Q: The target is a glyoxalase from Micrococcales: MFLHHVQLSMGSGKETLARSFYVGALGLTEVPKPPSLQQRGGCWFRAFEGEQVVAEVHLGVDQNFVPSGKAHPAFLVKNIATLEAMARRIESGGHELSWVERHSFEGYQRFHCRDPFGNRIEILARGLNNN

The starting minibinder is: SKEERIALLENQIEELENALESFKDNKKYMKDKKKIEEKFAKKNKGKLSKETEKESKEWIKYFSQSIKDYKEMIKETKEALKKKRKELKKVKNS

Modelled complex:
Amino acid sequence: MFLHHVQLSMGSGKETLARSFYVGALGLTEVPKPPSLQQRGGCWFRAFEGEQVVAEVHLGVDQNFVPSGKAHPAFLVKNIATLEAMARRIESGGHELSWVERHSFEGYQRFHCRDPFGNRIEILARGLNNN
Amino acid sequence: SKEERIALLENQIEELENALESFKDNKKYMKDKKKIEEKFAKKNKGKLSKETEKESKEWIKYFSQSIKDYKEMIKETKEALKKKRKELKKVKNS
């Protein structure tokens, strides 16, 4: 069994905000939604290693969306330098970001942030030298 | 300090350059997908079901709008880069 994708919520007509975060800050690739689903709004994004899909995020429109305080996807990045560069891009975009849990997961460094819609996102890298 | 301000600006420039590359790559992806769909529609003109023809038009519309959106994001990112590079030059010369 493999995780195929994570479904998150977004605001109607806010595809540009989604792209600014998931493409601009996270470096994901947008993939087209099937035409049968395009009238619902939203955006789909993938992460690749070479030609292989290693993560997929679906943002769907939800008019009654209330962000969770705890529920979130977590993305593994290649190293601590990538983690820190991504954090700077997210903060430069004006998004909430926290290093409070940076060292609380043995073997990793991590931060939590919120996308433009309030979805909680965790980003982590293997941490060898900050114990 | 001057050195700390230079380092901050250089980091911000690098991050904008990375975002710009991502937007350019996504724009190219959408342009390539649009070309593929346009070739399909032209080659099969008059041979498609009404439903398939509608889907093909919706794909082309989606790709066209996405190209527009990435083009604007690229423009905004280039303007931000220009501003940061100008500020860096001023700080280095102060």
């Amino acid at each position: 069994m493999f995780l195929h994708h994570v479904q998150l919520s977004m605001g109607s007509g806010k595809e540009t905000l989604a792209r600014s975060f998931y493409v601009g800050a996270l470096g994901l690739t947008e993939v087209p939604k099937p035409p049968s689903l395009q009238q619902r709004g939203g955006c789909w994004f993938r992460a690749f290693e070479g030609e292989q899909v290693v993560a997929e995020v679906h943002l769907g429109v939800d008019q009654n969306f209330v962000p969770s305080g705890k529920a979130h996807p977590a993305f593994l990045v290649k190293n601590i330098a990538t983690l820190e560069a991504m954090a700077r891009r997210i903060e430069s975009g004006g998004h909430e970001l926290s290093w409070v849990e940076r060292h609380s997961f043995e073997g990793y460094q991590r931060f939590h942030c919120r996308d433009p819609f309030g979805n909680r996102i965790e980003i982590l890298a293997r941490g060898l030298n900050n114990n | 300090s001057k050195e700390e301000r230079i380092a901050l600006l250089e980091n911000q420039i690098e991050e904008l350059e990375n975002a710009l590359e991502s937007f350019k790559d996504n724009k190219k992806y959408m342009k390539d997908k649009k070309k593929i769909e346009e070739k399909f529609a032209k080659k099969n003109k008059g041979k498609l079901s009404k439903e398939t023809e509608k889907e093909s038009k919706e794909w082309i519309k989606y790709f066209s709008q996405s190209i527009k959106d990435y083009k604007e994001m690229i423009k905004e990112t280039k303007e931000a880069l220009k501003k940061k590079r100008k500020e860096l030059k001023k700080v280095k010369n102060s």

A: The structures and binding effects discussed here, however plausible, are computed rather than measured.

Q: Is the p.Asn18Tyr/p.Ser22Asn mutant predicted to be a stronger binder, a weaker binder, or unchanged?

A: A stronger binder, and it becomes the reference that later edits build on. In the binder's first helix, Asn18 only grazes target Arg89, whereas Tyr18 lies against Gly24, Ala25, Gly27 and Arg89. Binder Asn22 keeps serine's contact with target Val23 and adds hydrogen bonds to the Val23 and Gly24 backbone. Glycine leaves backbone accessible to a ring or an amide, so either edit could help.

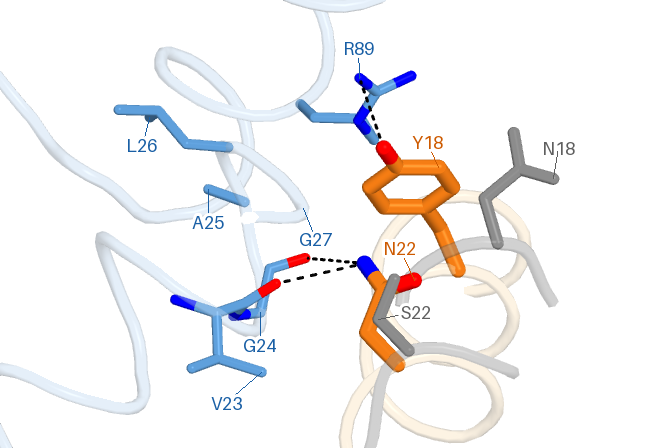
p.Asn18Tyr/p.Ser22Asn, with old side chains gray, new ones orange, and target residues, including Val23, Gly24 and Arg89, blue. Dashes in these pictures mark polar contacts in a single prediction; the discussion ignores those that don't recur across predictions.

Q: How is predicted binding affected by p.Glu15Asp/p.Asp69Leu?

A: Negatively, so the reference stays. In the first helix, Glu15 rests against target Arg89 and Ser92; Asp15 still touches Arg89, hydrogen-bonds to Ser92 and pairs with Arg88. In the second, Leu69 gives up aspartate's salt bridge to target Arg19. That loss may outweigh the new bonds, though the edits aren't separated.

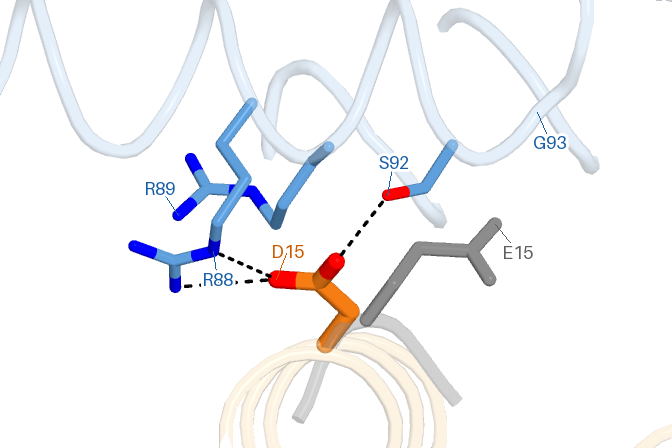
p.Glu15Asp beside target Arg88, Arg89 and Ser92.

Q: Predict the consequence of p.Lys33Tyr for target engagement.

A: Probably stronger engagement, making this the reference. Binder Lys33, in the first helix, has no lasting target contact, while tyrosine reaches target Pro32. Aromatic rings pack well against proline, which may explain the gain.

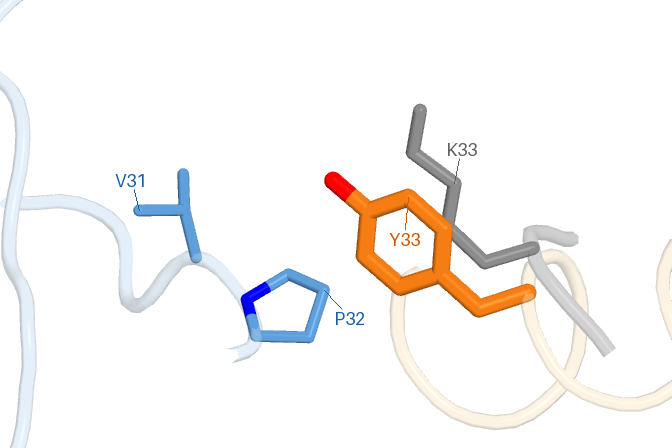
p.Lys33Tyr beside target Val31 and Pro32.

Q: Can you tell me whether p.Phe23Asn improves or worsens binding?

A: It's predicted to worsen it greatly. The first helix's Phe23 covers target Ser20, Val23 and Gly24, and the mutant can't be placed reliably on the target. A small polar amide presumably cannot replace that broad hydrophobic face.

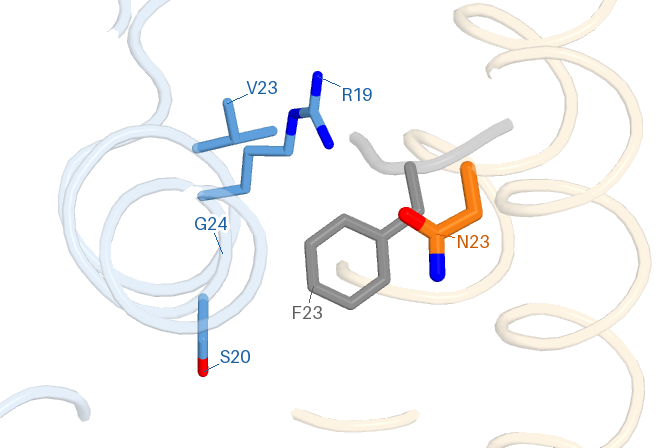
p.Phe23Asn laid onto the reference pose, near target Ser20, Val23 and Gly24.

Q: Where does p.Glu15Lys/p.Asn26Asp fall: stronger, weaker or no change?

A: Much weaker in the prediction, with no dependable bound arrangement. In the reference, binder Glu15 meets target Arg88, Arg89 and Ser92, while binder Asn26 touches target Val23 and hydrogen-bonds to the Glu30 backbone. Lysine near arginines and aspartate near glutamate could each be repelled.

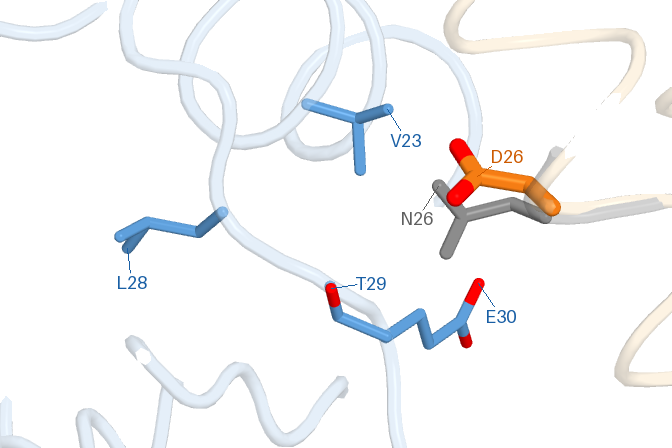
p.Asn26Asp laid onto the reference pose, near target Val23, Thr29 and Glu30.

Q: How's binding affected by p.Phe23Val?

A: Very negatively, as modelled, and no convincing complex emerges. Valine is hydrophobic but probably too short to span target Ser20, Val23 and Gly24 as the ring does.

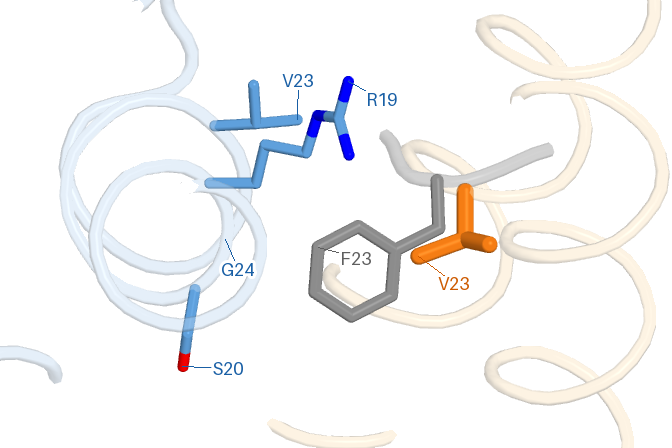
p.Phe23Val overlaid on the reference pose, by target Ser20, Val23 and Gly24.

Q: What do you predict p.Ala19Thr does to engagement?

A: Probably nothing, so the reference keeps alanine. Both residues sit against target Gly24 from the first helix. Threonine adds a hydrogen bond to that backbone, and binder Glu15 trades its bond to target Ser92 for salt bridges with Arg88 and Arg89, but these bring no evident benefit.

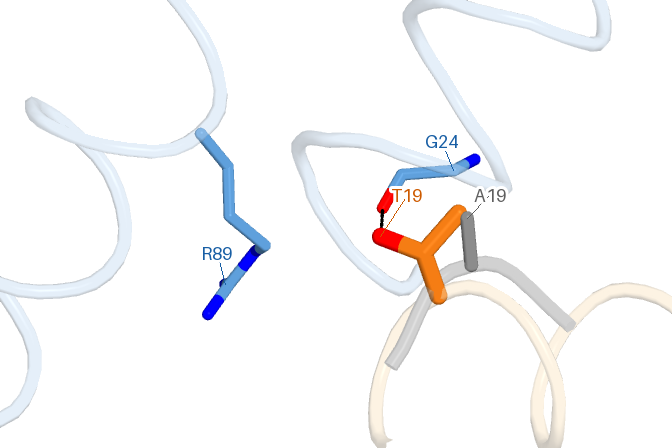
p.Ala19Thr beside target Gly24 and Arg89.

Q: Does p.Phe23His/p.Tyr62Arg improve or worsen binding?

A: It sharply worsens predicted binding, leaving the binder's placement uncertain. Histidine offers target Val23 and Gly24 a smaller, more polar ring. Arginine replaces a second-helix tyrosine that hydrogen-bonds to target Glu30 and leans on Pro32 and Gln38. Either edit could be responsible.

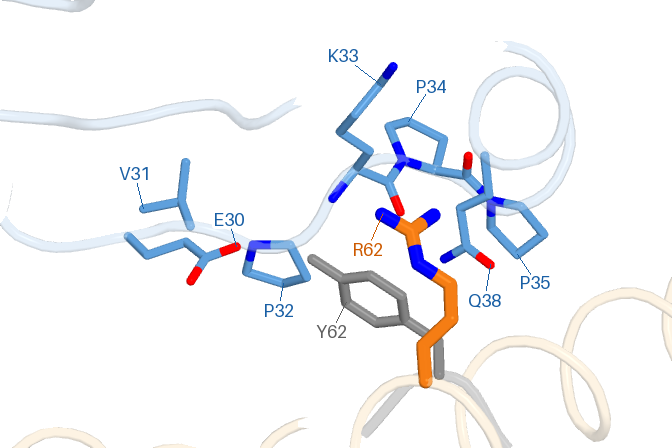
p.Tyr62Arg laid onto the reference pose, near target Glu30, Pro32 and Gln38.

Q: Sort p.Asn22Trp into one of three bins: stronger binder, weaker binder, or no change.

A: A far weaker binder is predicted, without a trustworthy pose. Binder Asn22 nestles against target Val23 and bonds to its backbone. Tryptophan is likely too bulky for a spot that accommodates serine or asparagine.

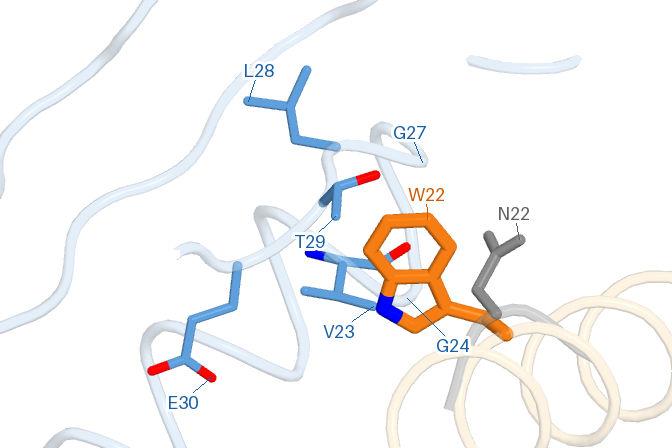
p.Asn22Trp overlaid on the reference pose, by target Val23, Gly24 and Gly27.

Q: How is computed binding affected by p.Met30Tyr?

A: It isn't, really, and methionine stays. Either side chain lies against target Glu30 from the first helix, and the ring finds no additional partner.

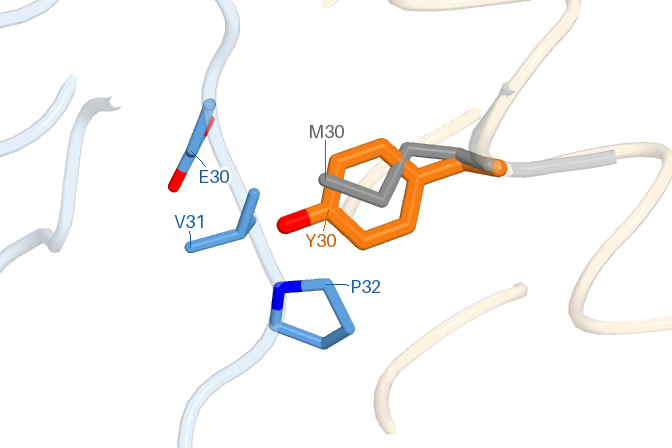
p.Met30Tyr beside target Glu30, Val31 and Pro32.

Q: Predict the consequence of p.Lys27Leu/p.Glu58Ile for engagement.

A: Probably stronger engagement, and this mutant becomes the reference. Binder position 58, in the second helix, touches target Pro35 before and after, but isoleucine may suit that nonpolar ring better. Binder Tyr62 also gains a hydrogen bond to the backbone of target Lys33. Neither residue at binder position 27 holds a target contact, though leucine might stabilize the first helix, so the credit can't be assigned.

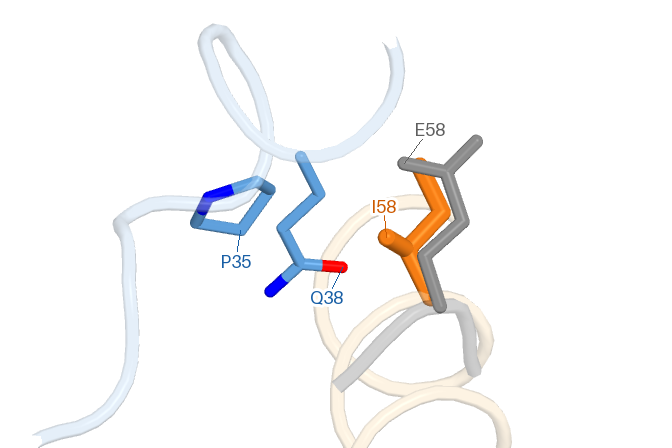
p.Glu58Ile beside target Pro35 and Gln38.

Q: Can you tell me whether p.Phe63Met improves or worsens binding?

A: It's expected to worsen it, so phenylalanine stays. Both second-helix side chains touch target Pro32, but in the mutant binder Tyr62 loses its bond to the target's Lys33 backbone. A rigid ring may seat the proline better than flexible methionine does.

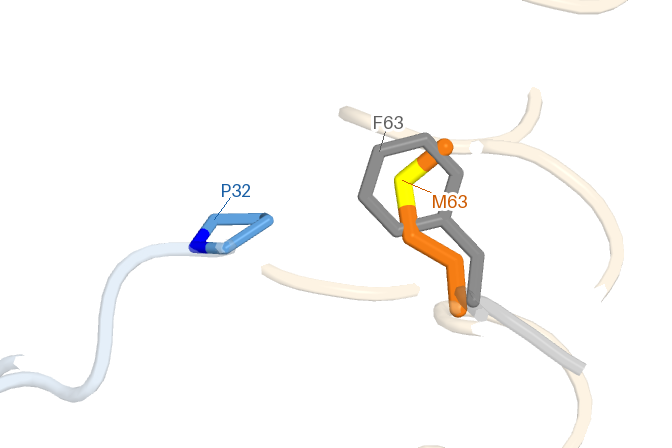
p.Phe63Met beside target Pro32.

Q: Which bin for p.Tyr18Asn: stronger, weaker or no change?

A: Far weaker, by prediction, with no reliable placement. Restoring the starting asparagine removes the ring covering target Gly24, Ala25, Gly27 and Arg89. Since this edit comes alone, it suggests the reference depends heavily on its Tyr18.

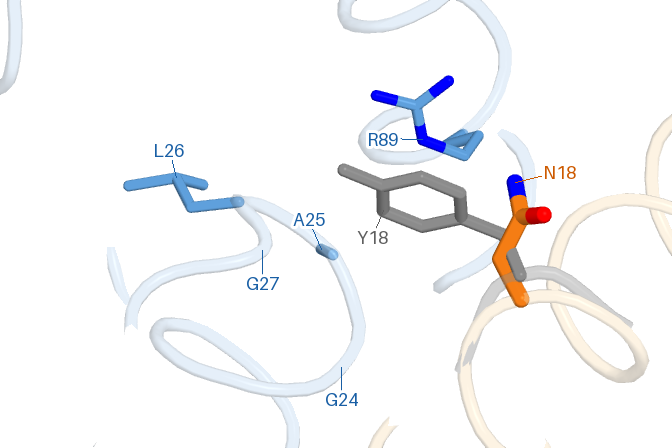
p.Tyr18Asn laid onto the reference pose, near target Gly24, Ala25, Gly27 and Arg89.

Q: How's binding affected by p.Tyr18Asp/p.Asn26Met?

A: Very negatively in the prediction, and the binder sits differently. Its Asp18 holds none of tyrosine's contacts. Its Met26 lies against target Arg19 and Ser20, whereas asparagine meets Val23 and the Glu30 backbone. Losing the ring, the hydrogen bond or both may dislodge the first helix.

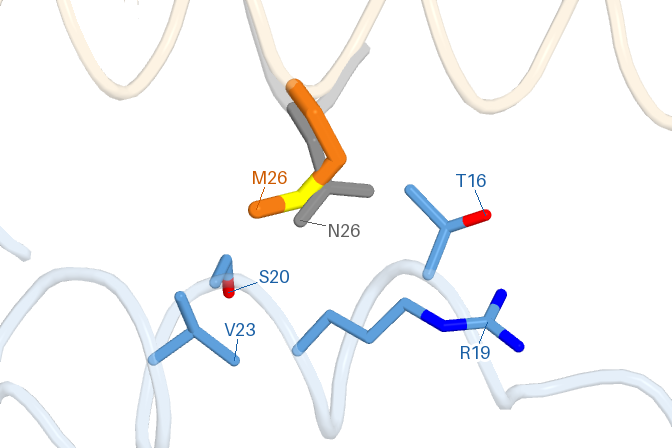
p.Asn26Met near target Arg19, Ser20 and Val23, with the reference binder laid onto the mutant's pose.

Q: What's your prediction for engagement with p.Phe23Thr/p.Met73Leu?

A: Probably much weaker engagement, with no credible pose. Threonine removes the ring over target Val23 and Gly24, and leucine shortens a second-helix side chain that reaches target Thr16, Arg19 and Ser20. The other edits at binder Phe23 suggest losing the ring could suffice; leucine's own effect is unknown.

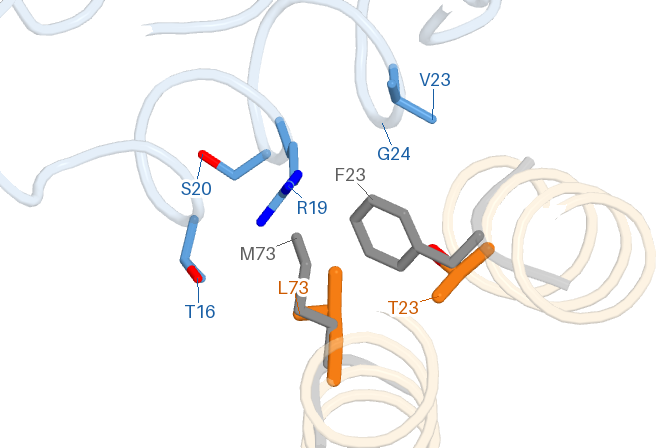
p.Phe23Thr/p.Met73Leu overlaid on the reference pose, by target Thr16, Arg19, Ser20 and Val23.

Q: Does p.Asn22Asp/p.Tyr62Glu improve or worsen binding?

A: It greatly worsens modelled binding, and the complex is unresolved. Aspartate cannot donate asparagine's hydrogen bonds to the target's Val23 and Gly24 backbone. Glutamate replaces the tyrosine meeting target Pro32, Lys33 and Gln38, and could be repelled by Glu30. Both may contribute.

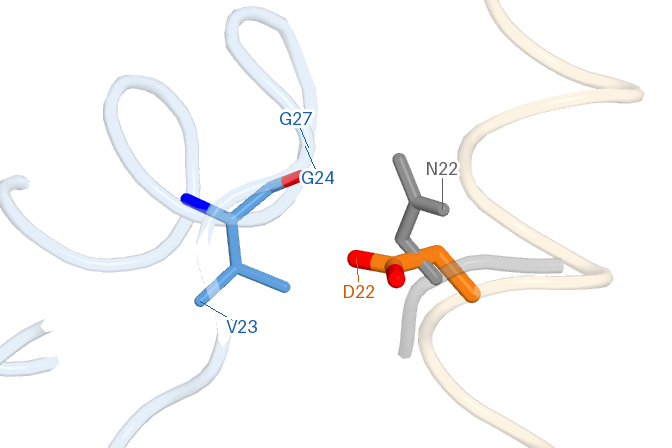
p.Asn22Asp laid onto the reference pose, near target Val23, Gly24 and Gly27.

Q: Which design is best overall?

A: The one carrying p.Asn18Tyr/p.Ser22Asn/p.Lys27Leu/p.Lys33Tyr/p.Glu58Ile. It's predicted to bind far better than the start, with a confidently modelled interface.

Its sequence is: SKEERIALLENQIEELEYALENFKDNLKYMKDYKKIEEKFAKKNKGKLSKETEKESKIWIKYFSQSIKDYKEMIKETKEALKKKRKELKKVKNS

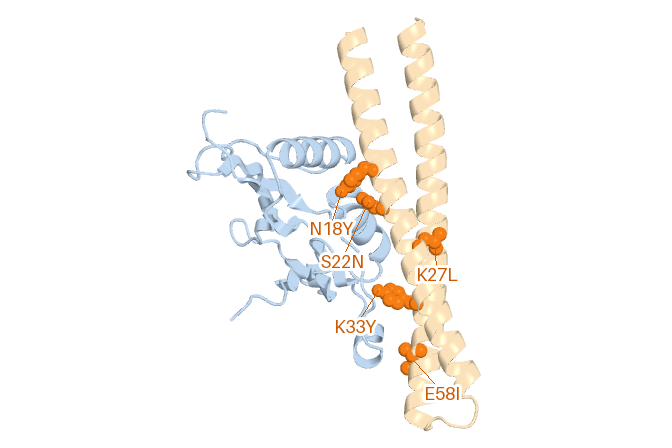
The whole final complex, with the target pale blue, the binder pale orange and side chains differing from the start as orange spheres.

Q: What does this target want from a binder?

A: The predictions favor covering two patches. Around target Val23 and Gly24, they favor broad rings at binder Tyr18 and Phe23, with compact, neutral amides at Asn22 and Asn26 bonding to target backbone. Along the target's Pro32 to Pro35 loop, they favor aromatic or nonpolar side chains, supplied by binder Tyr33, Ile58, Tyr62, Phe63 and the unedited Trp59. Binder Asp69 pairs with target Arg19, and binder Glu15 lies by target Arg89, though both are only edited alongside other positions.

They argue against shrinking the rings at binder positions 18 and 23, adding great bulk at 22 or swapping the ring at 63 for methionine and, less certainly, against putting like charges beside the target's Arg88, Arg89 or Glu30.